# Fitting an antibody to a helical face of DUF2281

How do you bind a surface that is both oily and charged? On the helices of this target, a DUF2281 domain-containing protein, leucine and aromatic rings lie beside arginines and acidic side chains. A binder has to cover the nonpolar parts while compensating any charge it takes away from water.

Target sequence: MDLKEKRELVAGFLRRCVDYASESISRKRERGVGEEEISKWTAYKEFTEHAAIEVSSGDLDSWLEDE

Starting antibody Fv: VH: EVQLQQSGAELVKPGASVKLSCKASGYTFTLTDMHWVKQRPGRGLEWIGRIFPFMDFAKYNEKFKSKATLTVDKPSSTAYMQLSSLTSEDSAVYYCARDSFYYRGSIEYWGQGTTLTVSS VL: QAVVTQESALTTSPGETVTLTCRSSTGAITDDNYANWVQEKPDHLFTGLIGGVSNRFPGVPARFSGSLIGNKAALTITGAQTEDEAIYFCALVENKLLVFGGGTKLTVL

This is the structural model for those sequences.
């Protein structure tokens, strides 16, 4: 698998995680889950979203080339 | 090569429950969703739901929400679908099918199907 | 819930170009619907052909192509082969749910 293919695979996985995190937050808000738990999931979502951007742009290529 | 190996045919009585399995190989199981699809003659294909194994997150067609429960066992790379309160309307062929890595909701690989017969 | 409509049956001949269509009851199909195409051959043999409107999955013959035409998604087979005789389903993402069309039986005489 070349570097471009690795970027696309990893970024795609991270974006899927972001989408499901968003849906999880929505369900938790509907159930009245406490603000602390919502905040932890929001931080997870935001971190993951930024990571997907960095992977897609090539900023993390050295991490993908470790083998 | 990607393979989705489904469990064998089931013959069950009305009112019972059944648990169908789908063992995945040839890719990393947690990377994408696994779908479940129902096929009856003359009725086409019905989407039951999907599960994302990495987050253990399931989403269902509203029609099947009280009928089907989707779970996974990550160590064995196996997806499961439990069907409850079986009736003759549940007699069908059931498929597991793997989502694409890139085009979400686009189904790329299919299992061979499991035939369920609910006899009255 | 959306109803996804396809031609019930189409007939073509070897070497001809045929286009199958897929329409949503809720409006125009866009890239956000991730229109995808699946082939069913005898004995319940299902194969994914096209994902994300126009992207062929690995190993799918180049004669299969996907596109958006007007408000519909389309599967075009350029130079149909006798082995392309099958049932073709489209599927759409609608409100994060997947909805299958009724399927098109393609006969290649």
């Amino acid at each position: 698998m070349d570097l471009k293919e690795k970027r696309e695979l990893v970024a795609g996985f991270l974006r899927r995680c972001v989408d499901y995190a968003s849906e999880s937050i929505s369900r938790k808000r509907e159930r009245g889950v406490g603000e602390e738990e919502i905040s932890k999931w929001t931080a997870y979502k935001e971190f993951t979203e930024h990571a997907a951007i960095e992977v897609s742009s090539g900023d993390l290529d050295s991490w993908l080339e470790d083998e | 090569e990607v393979q989705l190996q489904q469990s064998g045919a089931e013959l069950v009585k009305p009112g019972a429950s059944v648990k169908l399995s789908c063992k995945a190989s040839g890719y990393t199981f947690t990377l994408t969703d696994m779908h479940w699809v129902k096929q009856r003659p003359g009725r086409g294909l019905e989407w039951i739901g999907r599960i994302f194994p990495f987050m253990d997150f399931a989403k269902y067609n509203e029609k099947f929400k009280s009928k089907a429960t989707l779970t996974v066992d990550k160590p064995s790379s196996t997806a499961y679908m439990q069907l409850s309160s079986l009736t003759s309307e549940d007699s069908a062929v059931y498929y597991c099918a793997r989502d694409s890595f890139y085009y979400r909701g686009s189904i790329e690989y299919w299992g061979q199907g499991t035939t369920l017969t609910v006899s009255s | 819930q959306a109803v996804v409509t396809q031609e019930s049956a189409l007939t073509t001949s070897p070497g001809e170009t045929v286009t199958l269509t897929c329409r949503s009851s809720t409006g125009a199909i866009t890239d956000d619907n991730y229109a995808n195409w699946v082939q069913e051959k005898p004995d319940h043999l299902f194969t994914g052909l096209i994902g994300g409107v126009s992207n062929r999955f690995p190993g799918v013959p180049a004669r299969f192509s996907g596109s958006l035409i007007g408000n519909k998604a389309a599967l075009t087979i350029t130079g149909a082969q006798t082995e392309d005789e099958a049932i073709y389903f489209c599927a759409l993402v609608e409100n994060k749910l997947l909805v299958f069309g009724g399927g098109t039986k393609l006969t290649v005489l």

All structures and binding outcomes here are computed, not measured. Residues are numbered sequentially along each chain, without an antibody numbering scheme.

The starting design meets the target through its heavy-chain loops. CDR-H1 reaches from target L9 to Y20, CDR-H2 lies along target F13 through R27 and touches W41, and CDR-H3 spans target E8 to Y20. Each trial mutates the running best, initially this design, and is compared with it.

## The loops around target F13, R16 and Y20

Would swapping the running best for the heavy-chain R50→S and F54→L variant improve our hit?

Result: No, a large predicted setback. Before the mutations, heavy-chain R50 hydrogen-bonds to target Y20, and heavy-chain F54 rests against target F13 and C17. The variant cannot be placed reliably on the target, so its contacts are unknown and neither mutation can be singled out.

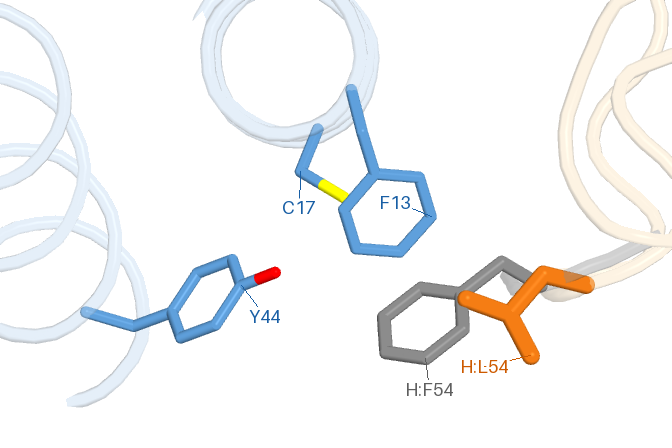
Heavy-chain F54→L beside target F13, C17 and Y44, with the old side chain gray, the new one orange and target residues blue. Here and below, any dashes link polar atoms that lie close in one sampled model; the description keeps to bonds found in a majority of the models.

Claim: the heavy-chain R50→K and F54→L variant binds better than the running best. Agree or disagree?

Result: Disagree; it is predicted to bind far worse. Lysine preserves the positive charge at position 50, yet again no dependable binding arrangement emerges. The shared F54→L is a suspect, since leucine lacks a flat ring to lay against target F13, but neither trial isolates it.

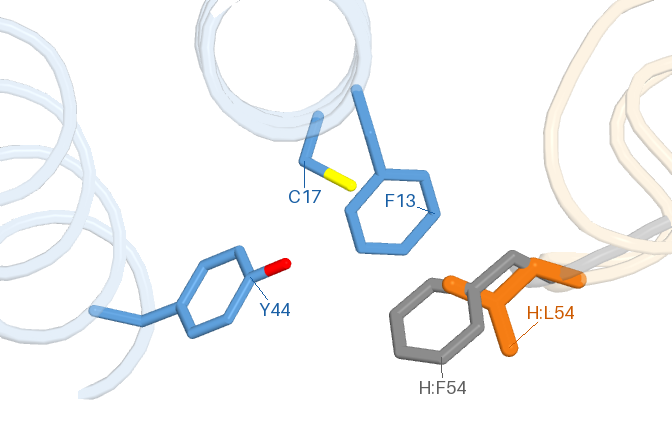
Heavy-chain F54→L with target F13, C17 and Y44.

Do heavy-chain D33→L and D99→G together tend to improve or spoil binding?

Result: They are predicted to spoil it badly. Both aspartates form salt bridges with target R16, and heavy-chain D33 also hydrogen-bonds to target Y20. Neither leucine nor glycine offers a charge, which plausibly explains why the variant has no convincing fit.

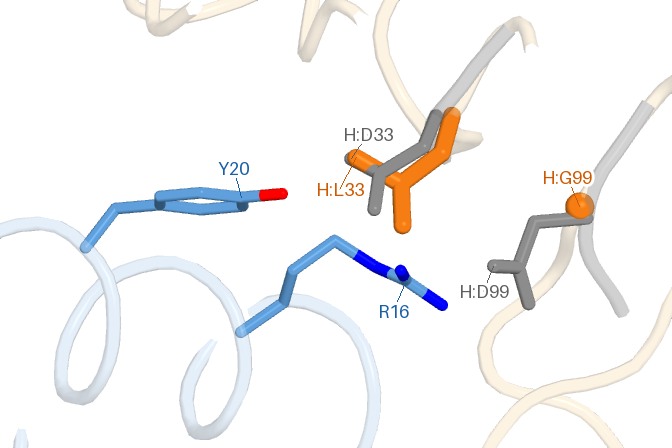
Heavy-chain D33→L and D99→G, overlaid on the earlier design's pose, with target R16 and Y20.

Does the antibody bind the target better with heavy-chain S100→R?

Result: No, the prediction is far worse. The serine hydrogen-bonds to target R16 through its backbone, which arginine could in principle also do, but the variant's position on the target is uncertain. A bulky positive side chain may crowd the loop or repel that target arginine.

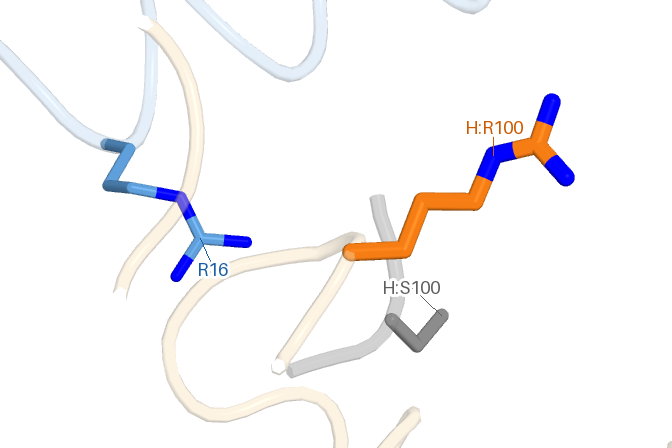
Heavy-chain S100→R, overlaid on the earlier design's pose, with target R16.

Would adopting heavy-chain D33→L and F54→G improve our hit?

Result: No, a large computed setback. The mutations remove both a carboxylate serving target R16 and Y20 and a ring covering target F13 and C17. No trustworthy complex emerges, and either loss could be responsible.

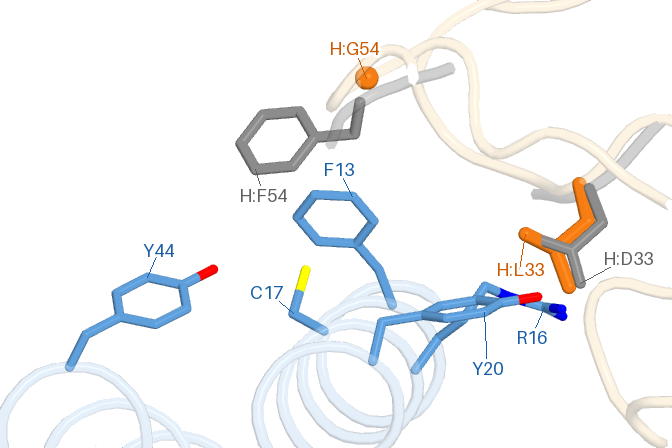
Heavy-chain D33→L and F54→G, overlaid on the earlier design's pose, with target F13, R16, C17 and Y20.

Claim: heavy-chain D99→E makes a better binder than the running best. Agree or disagree?

Result: Agree, it is predicted to bind better. Glutamate keeps the salt bridge to target R16, although heavy-chain D33 no longer packs against that arginine. The extra methylene may let the charges meet at a more comfortable distance or angle. This mutation is carried forward.

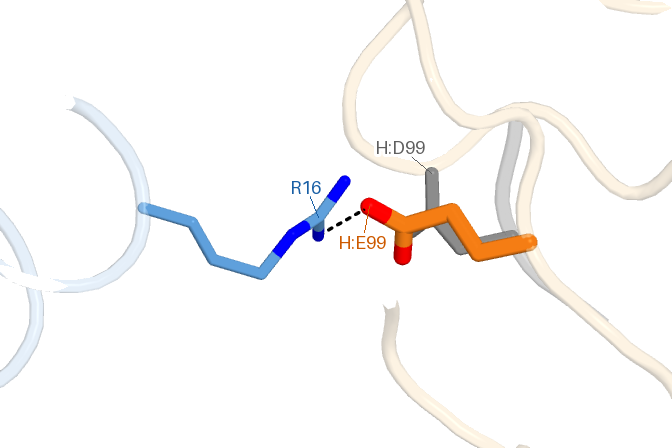
Heavy-chain D99→E with target R16.

## Toward target E23 and R27

Do heavy-chain A58→T and light-chain Y34→D tend to help or harm binding?

Result: They are predicted to help. In the running best, heavy-chain A58 has no consistent target contact, whereas T58 makes the backbone hydrogen bond to target R27 also seen in the starting design. Light-chain position 34 has no lasting contact with either side chain.

Elsewhere, heavy-chain R104 gains a hydrogen bond to target Y20, and light-chain K96 gains a salt bridge to target E23 as heavy-chain K59 stops packing against it. The benefit may be partly indirect and cannot be assigned to one mutation. Both join the running best.

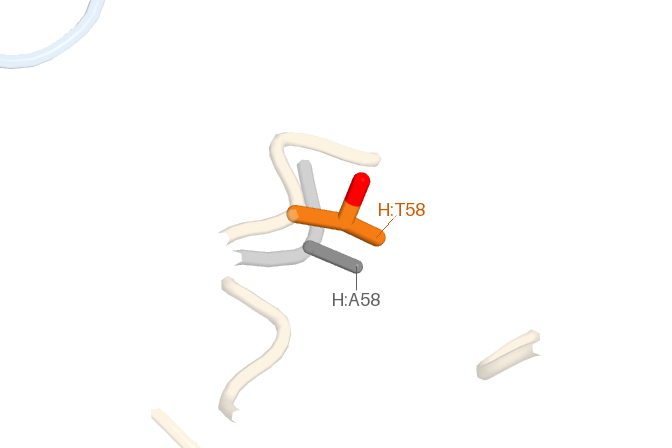
Heavy-chain A58→T, with no target residue near enough to be drawn.

Does the antibody bind better with heavy-chain F57→S and E99→F?

Result: No, its modelled binding is far worse. Heavy-chain F57 lies against target Y20, E23 and R27, while heavy-chain E99 pairs with target R16. The variant lacks a reliable placement, plausibly because it gives up a broad ring and a complementary charge at once.

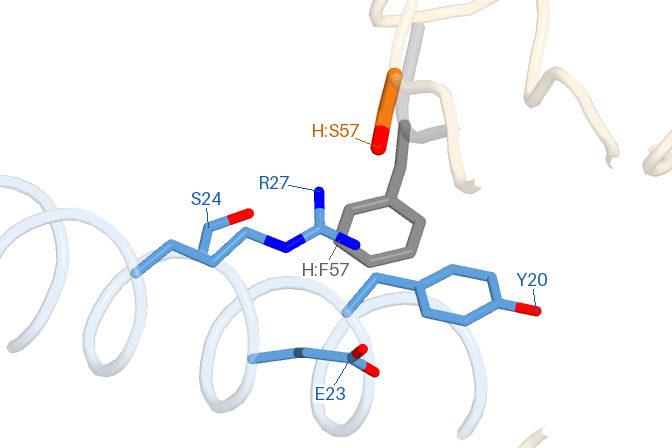
Heavy-chain F57→S, overlaid on the earlier design's pose, with target Y20, E23, S24 and R27.

## Along the helix from target L9 to Y20

Would replacing the running best with the heavy-chain L31→I variant improve our hit?

Result: No, a predicted setback. Isoleucine sits against target L9 and F13 as leucine does, and light-chain K96 gains packing against target E23. These contacts do not explain the decline, though isoleucine's branch next to the backbone may suit the loop less well.

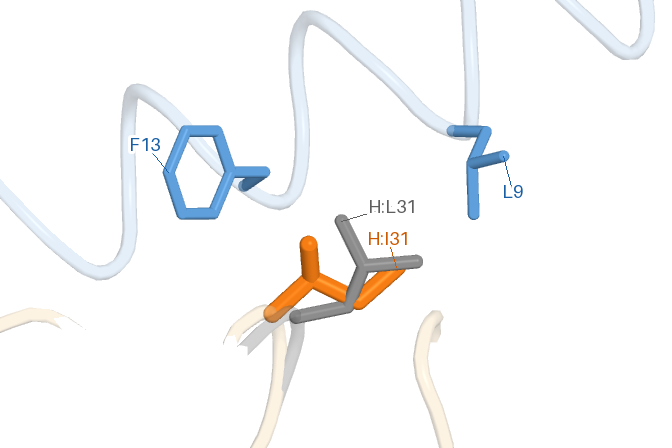
Heavy-chain L31→I with target L9 and F13.

Claim: the heavy-chain R50→L variant binds better than the running best. Agree or disagree?

Result: Agree, its computed binding is better. Leucine gives up arginine's hydrogen bond to target Y20 and only grazes that residue, and light-chain K96 loses its salt bridge to target E23. However, heavy-chain D33 packs against target R16 again, and heavy-chain K59 is no longer close to the like charge of target R27. Those shifts may outweigh the lost bonds. The running best now includes L50.

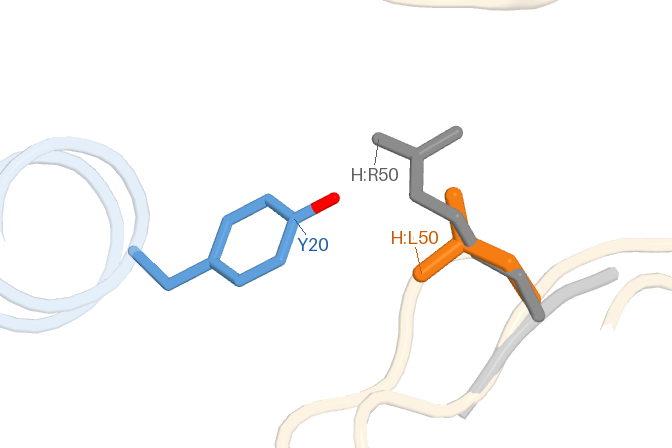
Heavy-chain R50→L with target Y20.

Do heavy-chain D33→F and R104→I tend to improve or spoil binding?

Result: They are expected to spoil it severely. The new phenylalanine still lies against target R16, and the isoleucine meets target R15, but these positions lose their salt bridges to target R16 and D19 and their hydrogen bonds to target Y20.

The changes spread: heavy-chain F57 and K59 pick up target D19, heavy-chain F52 leaves target Y20, and heavy-chain M55 leaves target A21 and W41. This suggests that the interface slips without its polar anchors.

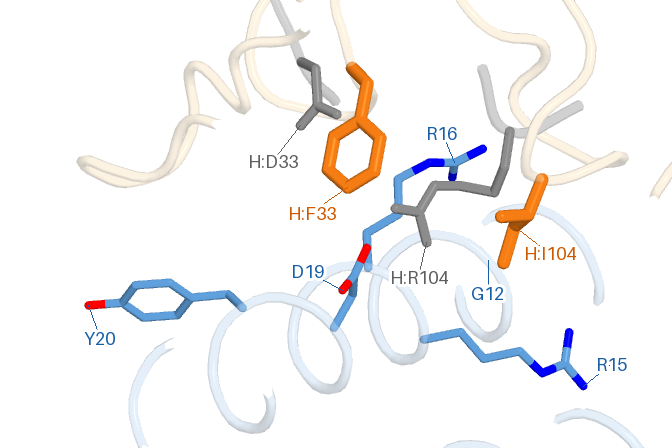
Heavy-chain D33→F and R104→I with target R15, R16, D19 and Y20.

Does the antibody bind the target better with heavy-chain F57→W?

Result: No, it is predicted to bind far worse. Tryptophan stays against target Y20 but trades target E23 and R27 for A21 and W41. Heavy-chain M55 loses its contact with target A21, and heavy-chain T58 loses its backbone bond to target R27. The larger ring seems to intrude on the methionine's space while vacating its own.

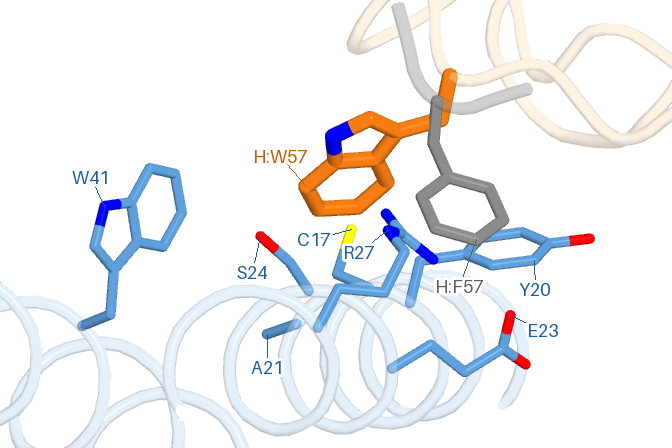
Heavy-chain F57→W with target Y20, A21, E23, R27 and W41.

Would switching to heavy-chain F52→M and R104→L improve our hit?

Result: No, a large modelled setback. Methionine retains the ring's contacts with target F13, R16 and Y20 but misses C17. Leucine stays against target R16, without arginine's salt bridge to target D19 or hydrogen bond to target Y20. Poorer packing, lost polar contacts or both could account for the drop.

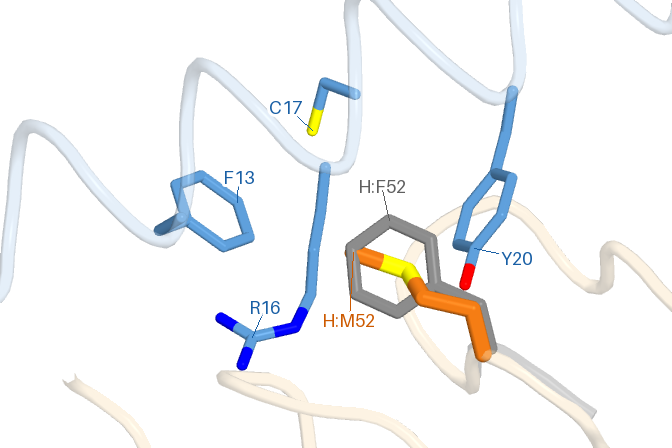
Heavy-chain F52→M with target F13, R16, C17 and Y20.

## CDR-H1 and CDR-H3

Claim: heavy-chain T30→I makes a better binder than the running best. Agree or disagree?

Result: Disagree; predicted binding is about equal. Both side chains only brush target F13, so the added hydrocarbon probably has little to bury itself against. The running best keeps threonine.

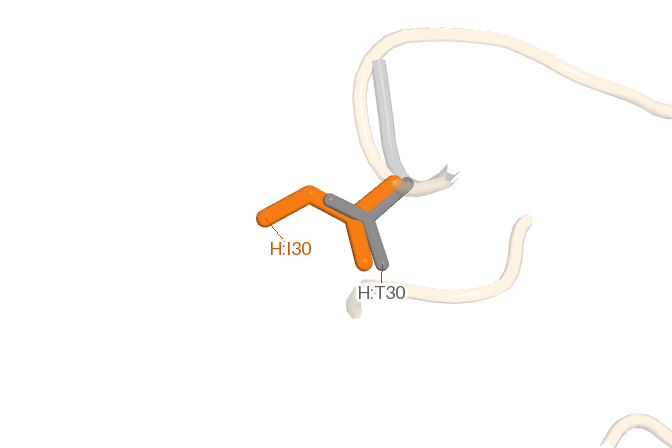
Heavy-chain T30→I, with no target residue near enough to be drawn.

Does heavy-chain L31→S tend to improve or spoil binding?

Result: It seems to do neither in the prediction. Leucine's packing against target L9 and F13 gives way to glancing contacts with target F13 and R16. That packing appears dispensable, but with no gain from serine, leucine stays.

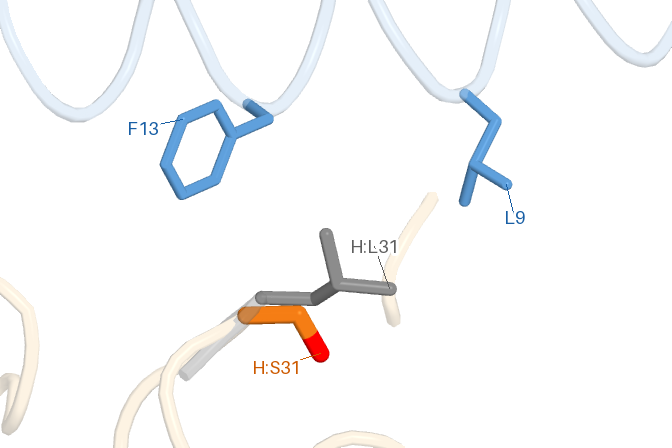
Heavy-chain L31→S with target L9 and F13.

Does the antibody bind better with heavy-chain R104→Y?

Result: No, its computed binding is worse. Tyrosine removes a positive charge near target R16, but it only skims target R16 and Y20, losing the hydrogen bond to the latter and the salt bridge to target D19. Arginine's favorable contacts apparently more than pay for its repulsion.

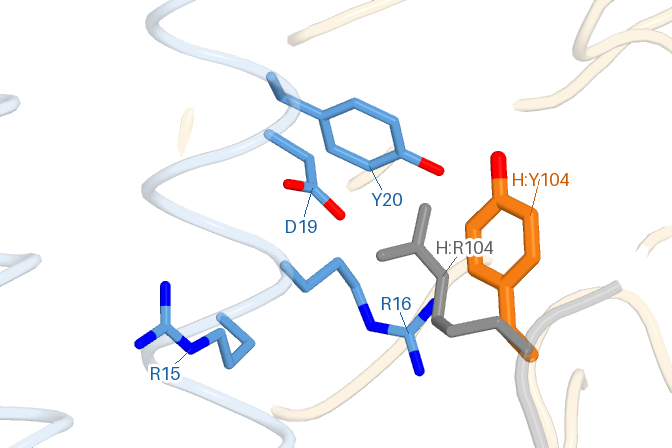
Heavy-chain R104→Y with target R15, R16, D19 and Y20.

Would swapping the running best for the heavy-chain L31→Q variant improve our hit?

Result: No, the prediction is a lateral change. Glutamine lightly touches target L9, F13 and R16 in place of leucine's closer packing. As with serine, a polar side chain seems acceptable here, and the running best is unchanged.

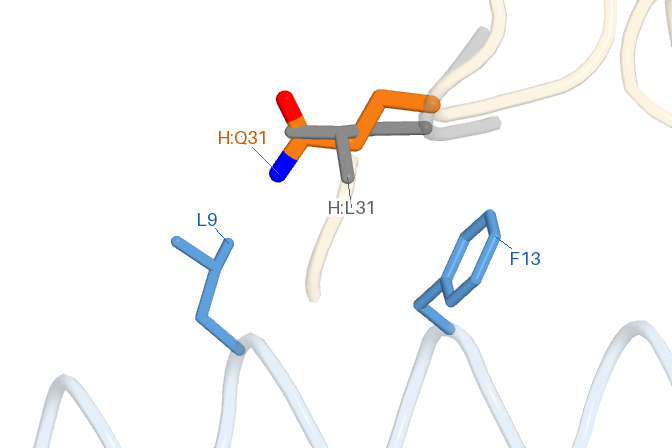
Heavy-chain L31→Q with target L9 and F13.

Claim: the heavy-chain F101→E variant binds better than the running best. Agree or disagree?

Result: Disagree; modelled binding is about equal. Glutamate lies against target L9 as phenylalanine does, perhaps using its methylene groups, while heavy-chain R104 loses its hydrogen bond to target Y20. Neither the ring nor that bond appears essential. The mutation is not kept.

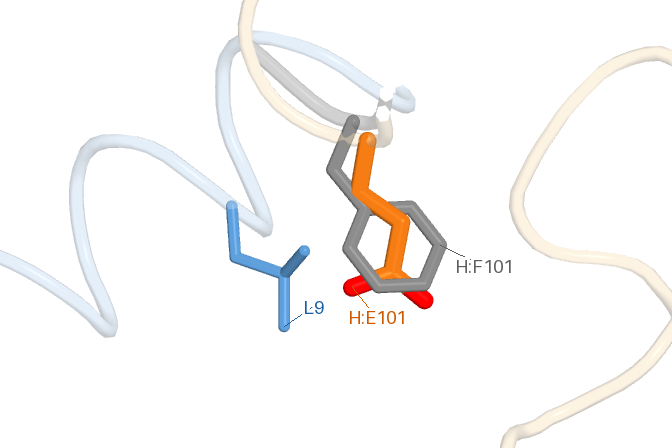
Heavy-chain F101→E with target L9.

## The whole interface

The best design overall carries heavy-chain R50→L, A58→T and D99→E with light-chain Y34→D, and is predicted to bind far better than the start.

Final sequence: VH: EVQLQQSGAELVKPGASVKLSCKASGYTFTLTDMHWVKQRPGRGLEWIGLIFPFMDFTKYNEKFKSKATLTVDKPSSTAYMQLSSLTSEDSAVYYCARESFYYRGSIEYWGQGTTLTVSS VL: QAVVTQESALTTSPGETVTLTCRSSTGAITDDNDANWVQEKPDHLFTGLIGGVSNRFPGVPARFSGSLIGNKAALTITGAQTEDEAIYFCALVENKLLVFGGGTKLTVL

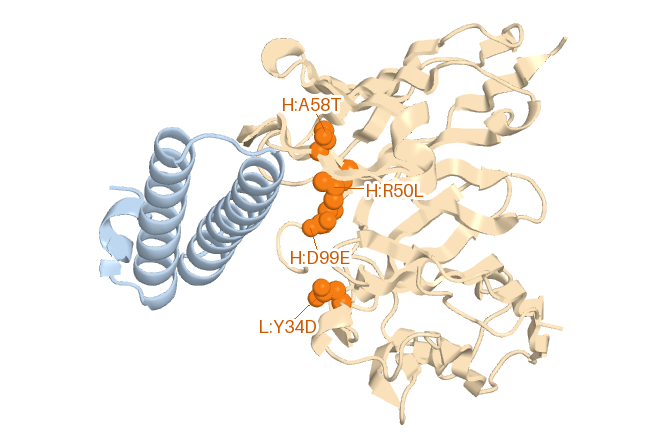
The whole final complex, with the target pale blue, the binder pale orange and side chains that differ from the start as orange spheres.

The predictions favor matched charges around target R16 and D19. Heavy-chain D33 and E99 pair with target R16, with glutamate preferred to aspartate at 99, while heavy-chain T32 and the S100 backbone add hydrogen bonds. Heavy-chain R104 reaches target D19. Every variant removing one of these charges fares worse, although only position 104 loses its charge in a single mutation.

Beside the charges, the favored design covers target F13, C17, Y20 and W41 with heavy-chain F52, F54, M55 and F57. Phenylalanine is strongly preferred to tryptophan at 57; support for the rings at 52 and 54 comes from paired mutations, and methionine 55 is untested. The predictions also favor leucine over arginine at heavy-chain 50, and heavy-chain T58 together with light-chain D34.

Heavy-chain 30, 31 and 101 look more forgiving, apart from isoleucine at 31. Above all, the predictions argue against stripping the acids that face target R16, putting arginine at heavy-chain 100, neutralizing heavy-chain R104, or resizing the CDR-H2 rings.